Designing a Minibinder Against the Toxin RelE1

Our target is RelE1 from Devosia, the toxin half of a bacterial toxin-antitoxin pair; the chain shown may be one domain of it. Our binder is a minibinder of 92 residues. Every structure and outcome here is computed, not measured: the predictions of binding come from a model's own confidence in the interface, and whether any design really binds is unknown.

Target sequence: MPHLAYTDQALRDLQRLRAFLLVKNLRAAARAGETILSYLDALETAPEIGRPLDAKRRELVIPFSNGGYVALYEYLPLENLIVVQSIRHQNEISGG

Where on the target are we working? Mostly on its helices, between Asp8 and Asp41, with a strand beside them (Leu4, Ala5, Tyr6) and two more strand residues, Leu81 and Val83. Look at the chemistry. Leu11, Leu14, Leu22, Leu26 and Leu37 offer greasy surface. Arg18, Arg27 and Arg31 bring positive charge, while Asp8, Glu34 and Asp41 bring negative charge. What should a binder place against each?

Starting binder: SSDGELISEEEVRRTMNRLALIDLMIAIYILGKENGISKEKIFERIYKLKEEMDNGIYENPDEVIEYIVDRIEDEEEKEKFIRVFREIEEEE

Backbone model:
């Protein structure tokens, strides 16, 4: 199984997305964080489950409550590695 | 070799859990006082939680809330903390 790793940007996105939910309530913010991490952990078992975005990158849709998130990641089979590049709210659609 | 643009999943999970626990401690302090819990009782529970964080226990906030409530022996104190946790969940 490939190893899962994150960029600094992906970690900052996680912190930002959690902080956005803190306006609503603390438990929703914590649940969103755990849901995102749990879906990303599944990439270790199914690295190609995300839809292709371009030649190198894939998008994983992460359902949550009334919305969801989209993680941009790369699967590097020769390095046995998955790199989570960024995470956004589904309302922050960047096309593709 | 260790320029470190990549962060391991374990480190990310630890970071996110610590942030969630810090926010929970702040909320317990604020809402505990509003629900008539003494500062001494609030700090007793917060310091226990902080000790577990420092010892590398990576619990999600829901499980930590249950852990705190289960350790309270006085039923009146337990009910006050349950109200606090309910208020934390129901913020708009």
């Amino acid at each position: 199984m490939p190893h899962l790793a994150y960029t600094d940007q992906a970690l900052r996105d996680l912190q930002r997305l959690r902080a956005f939910l803190l306006v609503k309530n603390l438990r929703a913010a914590a649940r969103a964080g755990e849901t995102i991490l749990s879906y990303l952990d599944a990439l270790e078992t199914a690295p190609e489950i995300g839809r292709p975005l371009d030649a190198k990158r894939r998008e994983l849709v992460i359902p949550f409550s009334n919305g969801g998130y989209v993680a941009l990641y790369e699967y590097l089979p020769l390095e046995n590695l998955i790199v989570v590049q960024s995470i956004r709210h589904q309302n922050e659609i960047s096309g593709g | 070799s260790s320029d470190g643009e990549l962060i391991s999943e374990e480190e990310v999970r630890r970071t996110m859990n610590r942030l969630a626990l810090i926010d929970l401690m702040i909320a317990i302090y604020i809402l505990g006082k509003e629900n008539g819990i003494s500062k001494e009782k609030i700090f007793e529970r917060i310091y226990k939680l902080k000790e577990e964080m420092d010892n590398g226990i990576y619990e999600n906030p829901d499980e930590v809330i249950e852990y705190i409530v289960d350790r309270i022996e006085d039923e009146e104190e337990k009910e006050k903390f349950i109200r606090v946790f309910r208020e934390i969940e129901e913020e708009e």

The model does not settle on a way for this starting binder to dock, so at first we cannot say what any of its residues touches. Each trial mutates the current lead, and a variant replaces that lead only if it is predicted to bind better.

Trial 1.
Problem: We make three mutations: Val12→Glu in helix 1, and Asp62→Trp and Ile65→Gly in helix 3. With no settled pose, the old residues have no contacts we can name. Does the triple variant hold on to the target more tightly?
Solution: Seemingly not; its predicted grip loosens, and the starting binder remains the current lead. The new residues have no dependable contacts either. Two of the mutations remove greasy side chains, which may hurt against a leucine-rich surface, but the three are not separated.

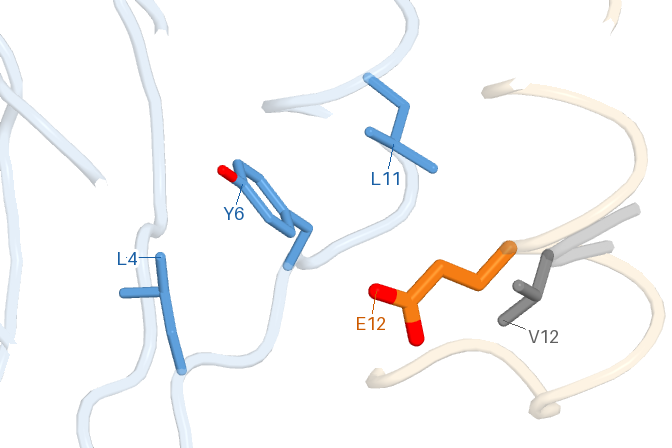
Val12→Glu near the target's Leu4, Tyr6 and Leu11, with the old side chain gray, the new one orange and the target's residues blue. Throughout, dashed lines are the polar contacts of just the one model drawn; the text counts only contacts that most of the models share.

Trial 2.
Problem: Glu89→Gln, in helix 4, swaps a negative side chain for a neutral one of similar size. What Glu89 touches is still unknown. Can I order this mutation without worrying about losing binding?
Solution: Yes, binding is predicted to hold steady. That is no improvement, so the current lead stays. The pose remains unsettled, and no contact explains the result.

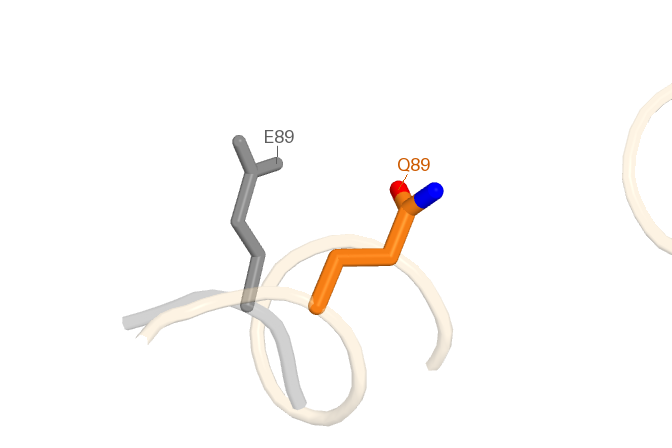
Glu89→Gln, with the old binder laid onto the new pose and no target residue close enough to be drawn.

Trial 3.
Problem: Ile82→Ser, also in helix 4, trades a greasy side chain for a small polar one. Again, we have no reliable contacts for the old residue. Weaker or stronger: the binder with this mutation?
Solution: Neither, by prediction, and the current lead stays. Without a settled pose before or after, we cannot tell whether position 82 even faces the target.

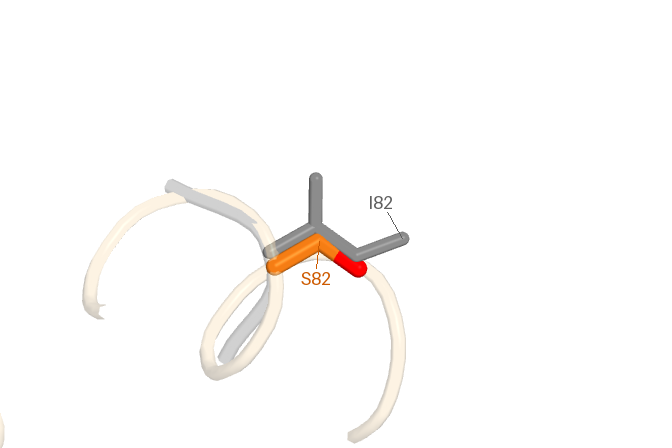
Ile82→Ser, with the old binder laid onto the new pose and no target residue close enough to be drawn.

Trial 4.
Problem: Now Leu19→Asn and Leu24→Phe in helix 1, with Pro61→Asp in helix 3. One greasy residue turns polar, another turns aromatic, and a proline becomes an acid. None has an assignable contact beforehand. Does this variant hold on to the target more tightly?
Solution: Seemingly not; its predicted grip stays similar, so the current lead is kept. The docking is still undecided, and any opposing effects of the three mutations would be hidden from us.

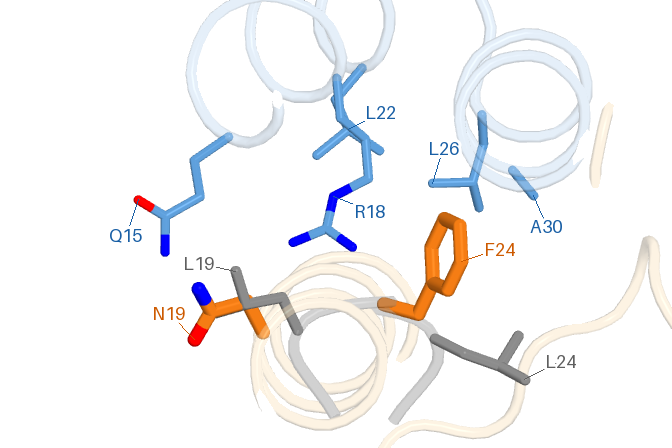
Leu24→Phe and Leu19→Asn, with the target's Gln15, Arg18, Leu22, Leu26 and Ala30.

Trial 5.
Problem: Val69→Leu in helix 3 makes a greasy side chain slightly larger. Val69 has no contact we can trust. Can I order it without worrying about losing binding?
Solution: Yes, binding should hold steady according to the model, though the current lead does not change. Leu69 gains no dependable contact. On its own, then, this mutation makes no visible difference.

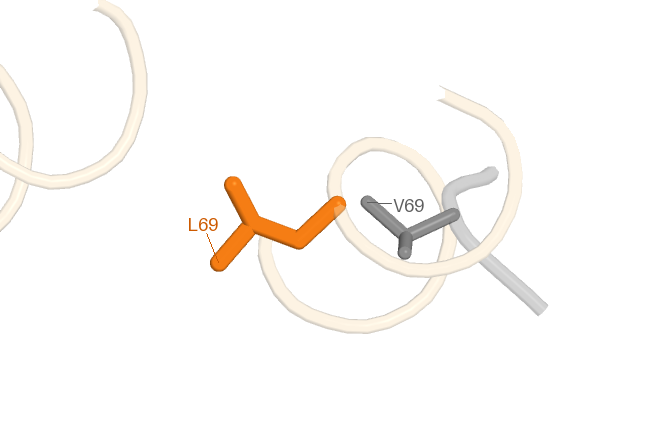
Val69→Leu, with no target residue close enough to be drawn.

Trial 6.
Problem: Val69→Leu returns, this time with two helix 3 neighbours, Val64→Ala and Ile65→Phe. The old residues still lack assignable contacts. Weaker or stronger: the binder with all three?
Solution: Stronger, by prediction, and this variant becomes the current lead. Phe65 now rests against the target's Arg27, while Ala64 and Leu69 make no steady contact. Since Leu69 alone changed nothing, the gain probably needs Phe65, Ala64 or the combination. A broad aromatic side chain against Arg27 is a plausible contributor.

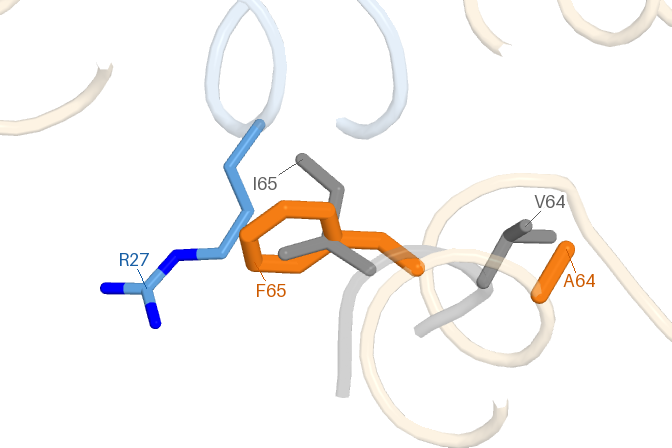
Ile65→Phe and Val64→Ala near the target's Arg27, with the old binder laid onto the new pose.

Trial 7.
Problem: With contacts to read at last, we try Ile7→Leu, Leu19→Ile and Glu52→Gln. Ile7 sits in the loop before helix 1, pairs backbone to backbone with the target's Tyr6, and lies against Asp8 and Leu11. Leu19, in helix 1, leans on Gln15. Glu52, in helix 2, has no steady contact. Does the variant hold on to the target more tightly?
Solution: Seemingly not; its predicted grip loosens, and the current lead stays. The model no longer settles on a pose, so the new residues' contacts cannot be read. Two of the swaps are between greasy residues of equal size, and nothing here tells us which mutation matters.

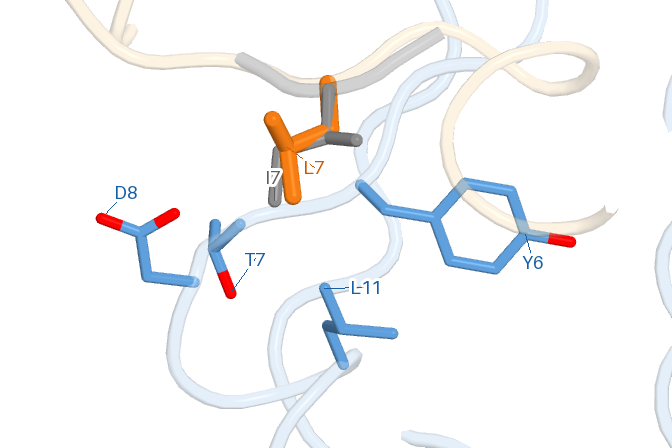
Ile7→Leu beside the target's Tyr6, Thr7, Asp8 and Leu11.

Trial 8.
Problem: Glu5→Trp and Ile7→Met both change the loop before helix 1. Glu5 only grazes the target's Asp8. Ile7 has its backbone pairing with Tyr6 and its side chain against Asp8 and Leu11. Can I order the pair without worrying about losing binding?
Solution: No, binding likely drops in the model's view, and the current lead stays. The pose becomes unsettled again. Bulky Trp5 may fit this loop poorly, but Met7 changes alongside it, so the blame cannot be assigned.

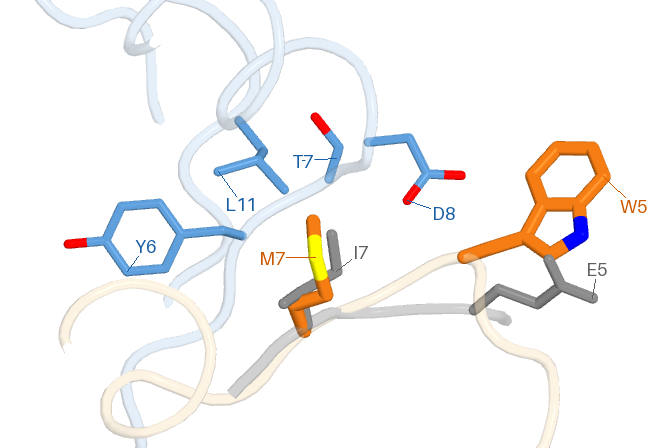
Ile7→Met and Glu5→Trp beside the target's Tyr6, Thr7, Asp8 and Leu11.

Trial 9.
Problem: Ile7→Leu and Leu19→Ile come back, now joined by Glu9→Pro at the start of helix 1. Ile7 and Leu19 touch what they did before. Glu9 lies against the target's Leu4 but sits near two like charges, Asp41 and Glu44. Weaker or stronger?
Solution: Stronger, the model predicts, and this variant becomes the current lead. Pro9 touches Leu4 and Tyr6, Leu7 keeps its backbone pairing and its contact with Leu11, and Ile19 stays on Gln15. The pose shifts, and Asp62 gains a salt bridge with the target's Arg18 while Asp23 loses one. Removing Glu9's negative charge from beside two acids may help. Compared with trial 7, either Pro9 helps or Gln52 hurts, or both.

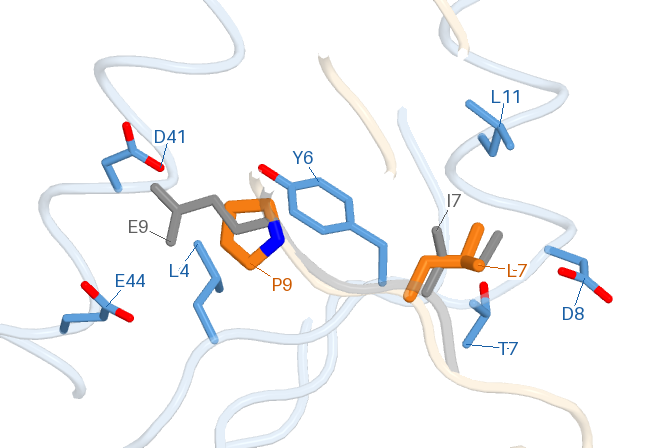
Ile7→Leu and Glu9→Pro among the target's Leu4, Tyr6, Thr7, Asp8, Leu11, Asp41 and Glu44.

Trial 10.
Problem: We combine Ser2→Ala, Ala20→Arg and Ile82→Val. Ser2, near the start of the chain, has no steady contact. Ala20, in helix 1, only skims the target's Arg18. Ile82, in helix 4, rests on Leu26. Does this variant hold on to the target more tightly?
Solution: Seemingly not; its predicted grip loosens, and the current lead stays. Val82 keeps Leu26 and Ala2 still touches nothing steadily, but Arg20 lies against the target's Arg18, positive beside positive. Asp62 also loses its salt bridge with that arginine. Charge repulsion is the likeliest reason, though the mutations arrive together.

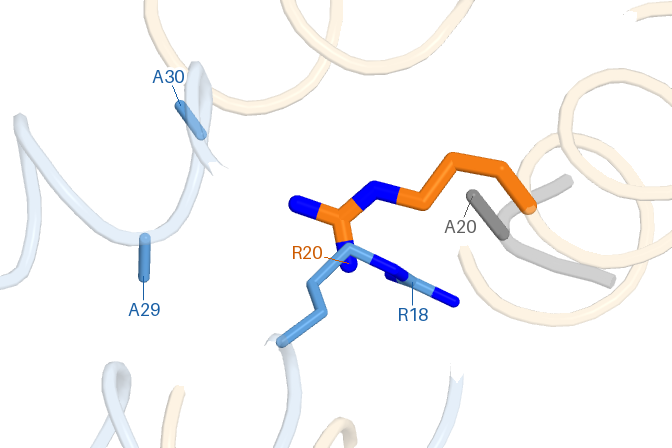
Ala20→Arg beside the target's Arg18, Ala29 and Ala30.

Trial 11.
Problem: Glu66→Leu is a single mutation in helix 3. Glu66 lies along the target's Arg27 and forms a salt bridge with it, and leucine must give that up. Can I order it without worrying about losing binding?
Solution: Yes, binding should improve by the model's estimate, and this variant becomes the current lead. Leu66 reaches Leu26, Arg27 and Ala30, and elsewhere Arg86 gains hydrogen bonds to the backbone of Leu22 and Val23. Greasy contact here seems to be worth more than the lost salt bridge.

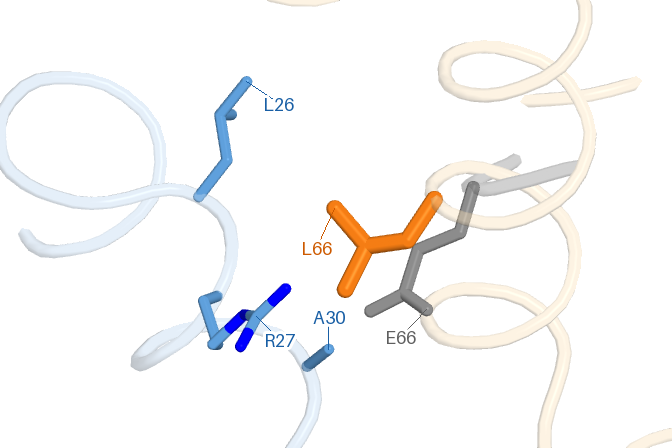
Glu66→Leu beside the target's Leu26, Arg27 and Ala30.

Trial 12.
Problem: Val12→Phe in helix 1 joins Asp62→Thr in helix 3. Val12 touches the target's Tyr6 and Leu37. Asp62 has a salt bridge with Arg18 and lies against Ala30. Weaker or stronger?
Solution: Weaker, and by a large margin in the prediction; the current lead stays. Yet Phe12 touches more than valine did: Tyr6, Ala10, Leu11, Leu14 and Leu37. Thr62 meets Ala29 and Ala30 but, being uncharged, cannot keep the salt bridge. That loss may contribute, though Phe12 could also be at fault.

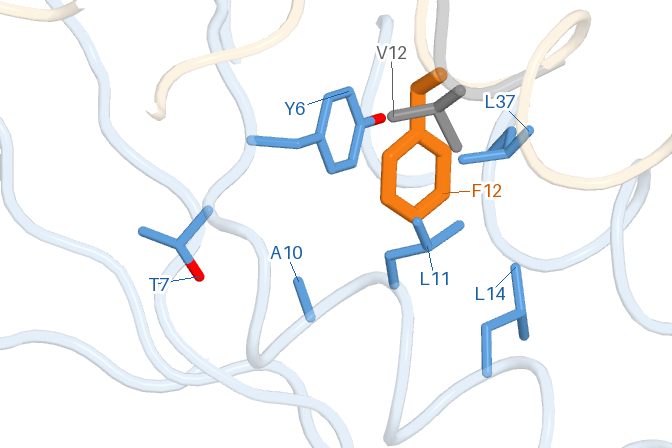
Val12→Phe among the target's Tyr6, Thr7, Ala10, Leu11, Leu14 and Leu37.

Trial 13.
Problem: Asp62 changes again, to Tyr, with Glu63→Leu beside it and Arg86→Thr in helix 4. Asp62 still bridges to the target's Arg18, and Glu63 lies against Ala30. Arg86 hydrogen-bonds to the backbone of Leu22 and Val23. Does the variant hold on to the target more tightly?
Solution: Seemingly not; its predicted grip loosens greatly, and the current lead stays. Tyr62 touches Arg18 and Ala30 without a salt bridge, Leu63 only brushes Ala30, and Thr86 meets Leu22 without the hydrogen bonds. Losing these polar links probably matters, but their shares cannot be divided.

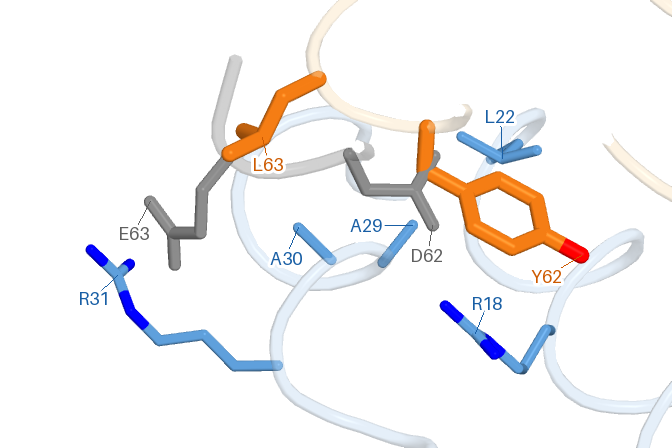
Asp62→Tyr and Glu63→Leu beside the target's Arg18, Leu22, Ala29, Ala30 and Arg31.

Trial 14.
Problem: Two positive residues of the binder change: Arg18→Lys in helix 1 and Lys78→Tyr in helix 4. Neither has a steady contact with the target. Can I order the pair without worrying about losing binding?
Solution: Yes, binding is expected to improve, and this variant becomes the current lead. Lys18 still touches nothing steadily. Tyr78 lies against the target's Leu26 and hydrogen-bonds to its backbone. Its aromatic ring and polar hydroxyl suit both roles, so Tyr78 is the likelier source of the gain, though it is not tested alone.

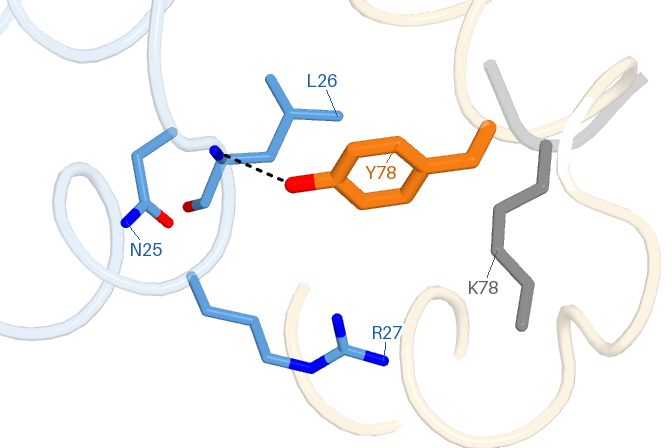
Lys78→Tyr beside the target's Asn25, Leu26 and Arg27, with the old binder laid onto the new pose.

Trial 15.
Problem: Ile19→Val trims a side chain in helix 1 that leans on the target's Gln15. Phe85→Glu replaces a helix 4 aromatic that covers Leu22 and Leu26. Weaker or stronger?
Solution: Weaker, by prediction, and the current lead stays. Val19 makes only slight contact with Gln15 and Arg18, Glu85 has no steady contact, and Tyr78 loses its hold on Leu26. A charged side chain is a poor match for two leucines, which probably explains part of the drop.

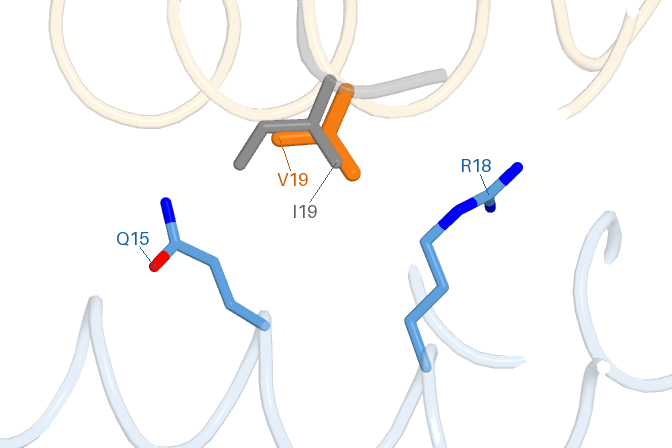
Ile19→Val beside the target's Gln15 and Arg18.

Trial 16.
Problem: Phe65→Ile, in helix 3, puts back the residue the starting binder had. Phe65 now lies against the target's Leu26. Does the variant hold on to the target more tightly?
Solution: Seemingly yes, in the model's judgement, and it becomes the current lead. Ile65 keeps the contact with Leu26. Around it, Tyr78 trades its hydrogen bond to the backbone of Leu26 for one to Arg27, and Glu89 settles on Ala19, while Val12 loses Leu37. These mixed changes do not clearly explain the gain.

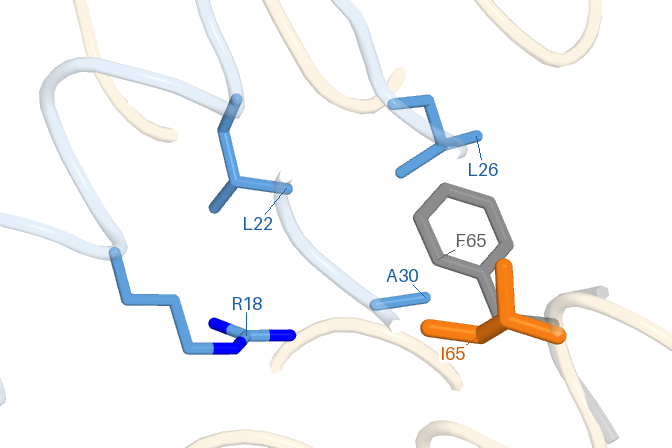
Phe65→Ile among the target's Arg18, Leu22, Leu26 and Ala30.

Trial 17.
Problem: Three contact residues change at once: Asp23→Tyr, Leu66→Tyr and Phe85→Lys. Asp23 has a salt bridge with the target's Arg18. Leu66 covers Arg27, Ala30 and Arg31, and Phe85 covers Leu22 and Leu26. Can I order this without worrying about losing binding?
Solution: No, binding likely drops, and the predicted fall is large; the current lead stays. Tyr23 touches Leu22 but has no charge for Arg18. Tyr66 keeps only Arg27, and Lys85 only Leu22. Lost charge pairing and lost greasy contact are both plausible causes.

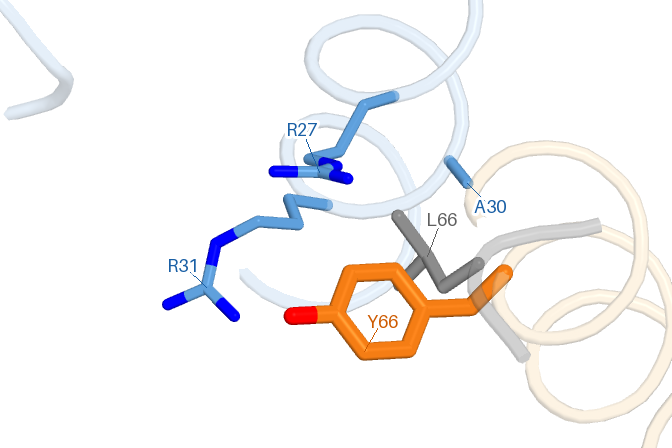
Leu66→Tyr beside the target's Arg27, Ala30 and Arg31.

Trial 18.
Problem: Met16→Asn in helix 1 is paired with Arg86→Phe in helix 4. Met16 touches the target's Leu11, Leu14, Gln15 and Arg18. Arg86 lies on Val23 and hydrogen-bonds to its backbone. Weaker or stronger?
Solution: Weaker, with a large predicted drop, and the current lead stays. The pose is lost, so neither new residue has contacts we can read. Asparagine is shorter and more polar than methionine, a likely handicap beside two leucines, but Phe86 may be equally to blame.

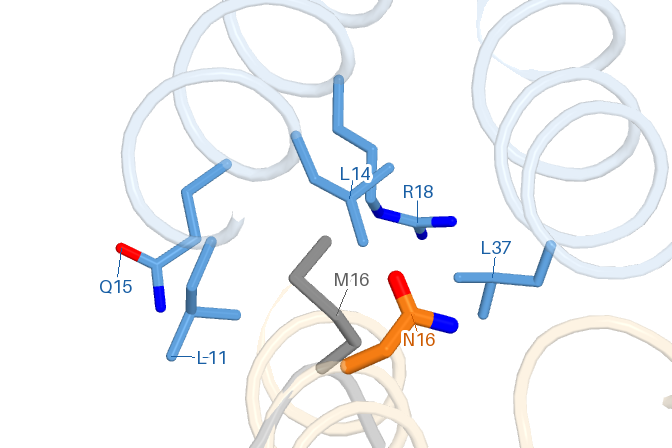
Met16→Asn among the target's Leu11, Leu14, Gln15, Arg18 and Leu37.

Trial 19.
Problem: We try Ser2→Asn near the start of the chain, Thr15→Ile in helix 1 and Phe81→Ala in helix 4. Ser2 has no steady contact, Thr15 touches the target's Leu11, and Phe81 rests on Leu26. Does the variant hold on to the target more tightly?
Solution: Seemingly not; its predicted grip loosens greatly, and the current lead stays. Asn2 just grazes Thr7, and Ile15 keeps Leu11, but Ala81 no longer reaches the target. Losing the large aromatic over Leu26 is the most visible cost, though not a proven cause.

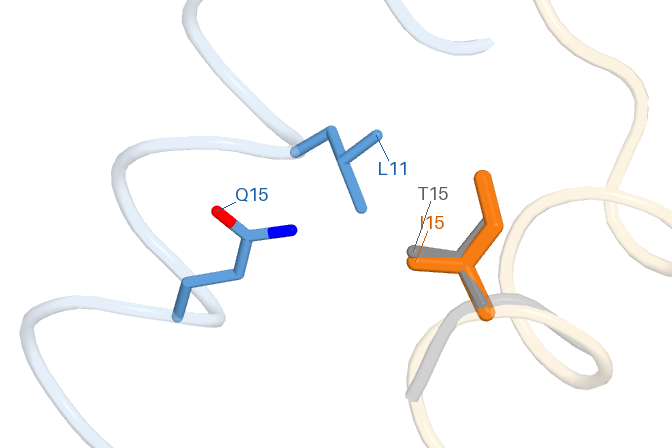
Thr15→Ile beside the target's Leu11 and Gln15.

The best design overall is therefore the variant from trial 16, predicted to bind far better than the starting binder and now docked with confidence in the model.

Final binder: SSDGELLSPEEVRRTMNKIALIDLMIAIYILGKENGISKEKIFERIYKLKEEMDNGIYENPDEAILYILDRIEDEEEYEKFIRVFREIEEEE

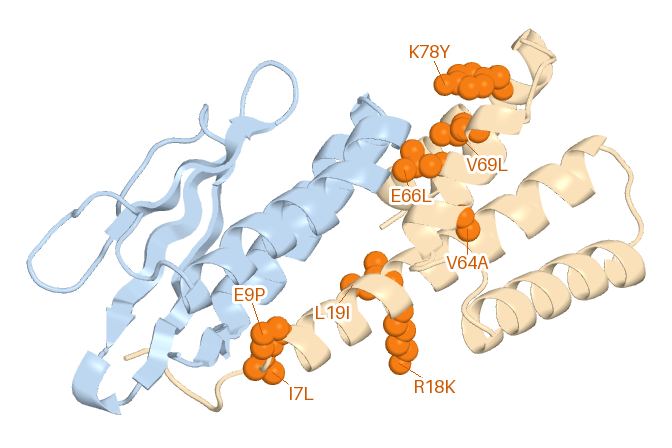
The whole final complex, with the target pale blue, the binder pale orange, and the side chains that differ from the start shown as orange spheres.

So what does this target want from a binder? The predictions favor a greasy patch over Leu22, Leu26 and Ala30, built from Ile65, Leu66, Leu69, Phe81 and Phe85. Leu66 has the clearest support, because its gain over glutamate comes from a single mutation. At position 65, isoleucine does better than phenylalanine in the later design. Charge at position 85 is best avoided: glutamate and lysine both appear in weakened variants, though never alone.

Around that patch, the target's arginines call for acids. Asp23 and Asp62 pair with Arg18, and Asp70 pairs with Arg27. Every variant that replaces Asp62 is predicted to be weaker, always with other mutations present. A new positive charge near Arg18, as with Arg20, looks unwise. The target's own acids, Glu34 and Asp41, suit the binder's Arg13.

At the other end, Leu7 pairs through its backbone with Tyr6, Pro9 covers Leu4 and Tyr6, and Met16 fills in around Leu11 and Leu14. Val12 seems best left alone, since both glutamate and phenylalanine there accompany losses. In helix 4, Tyr78 and Arg86 add hydrogen bonds, and both replacements of Arg86 coincide with large predicted drops. More contact is not always better, as Phe12 reminds us, and where mutations came together, these lessons remain good guesses to be tested one at a time.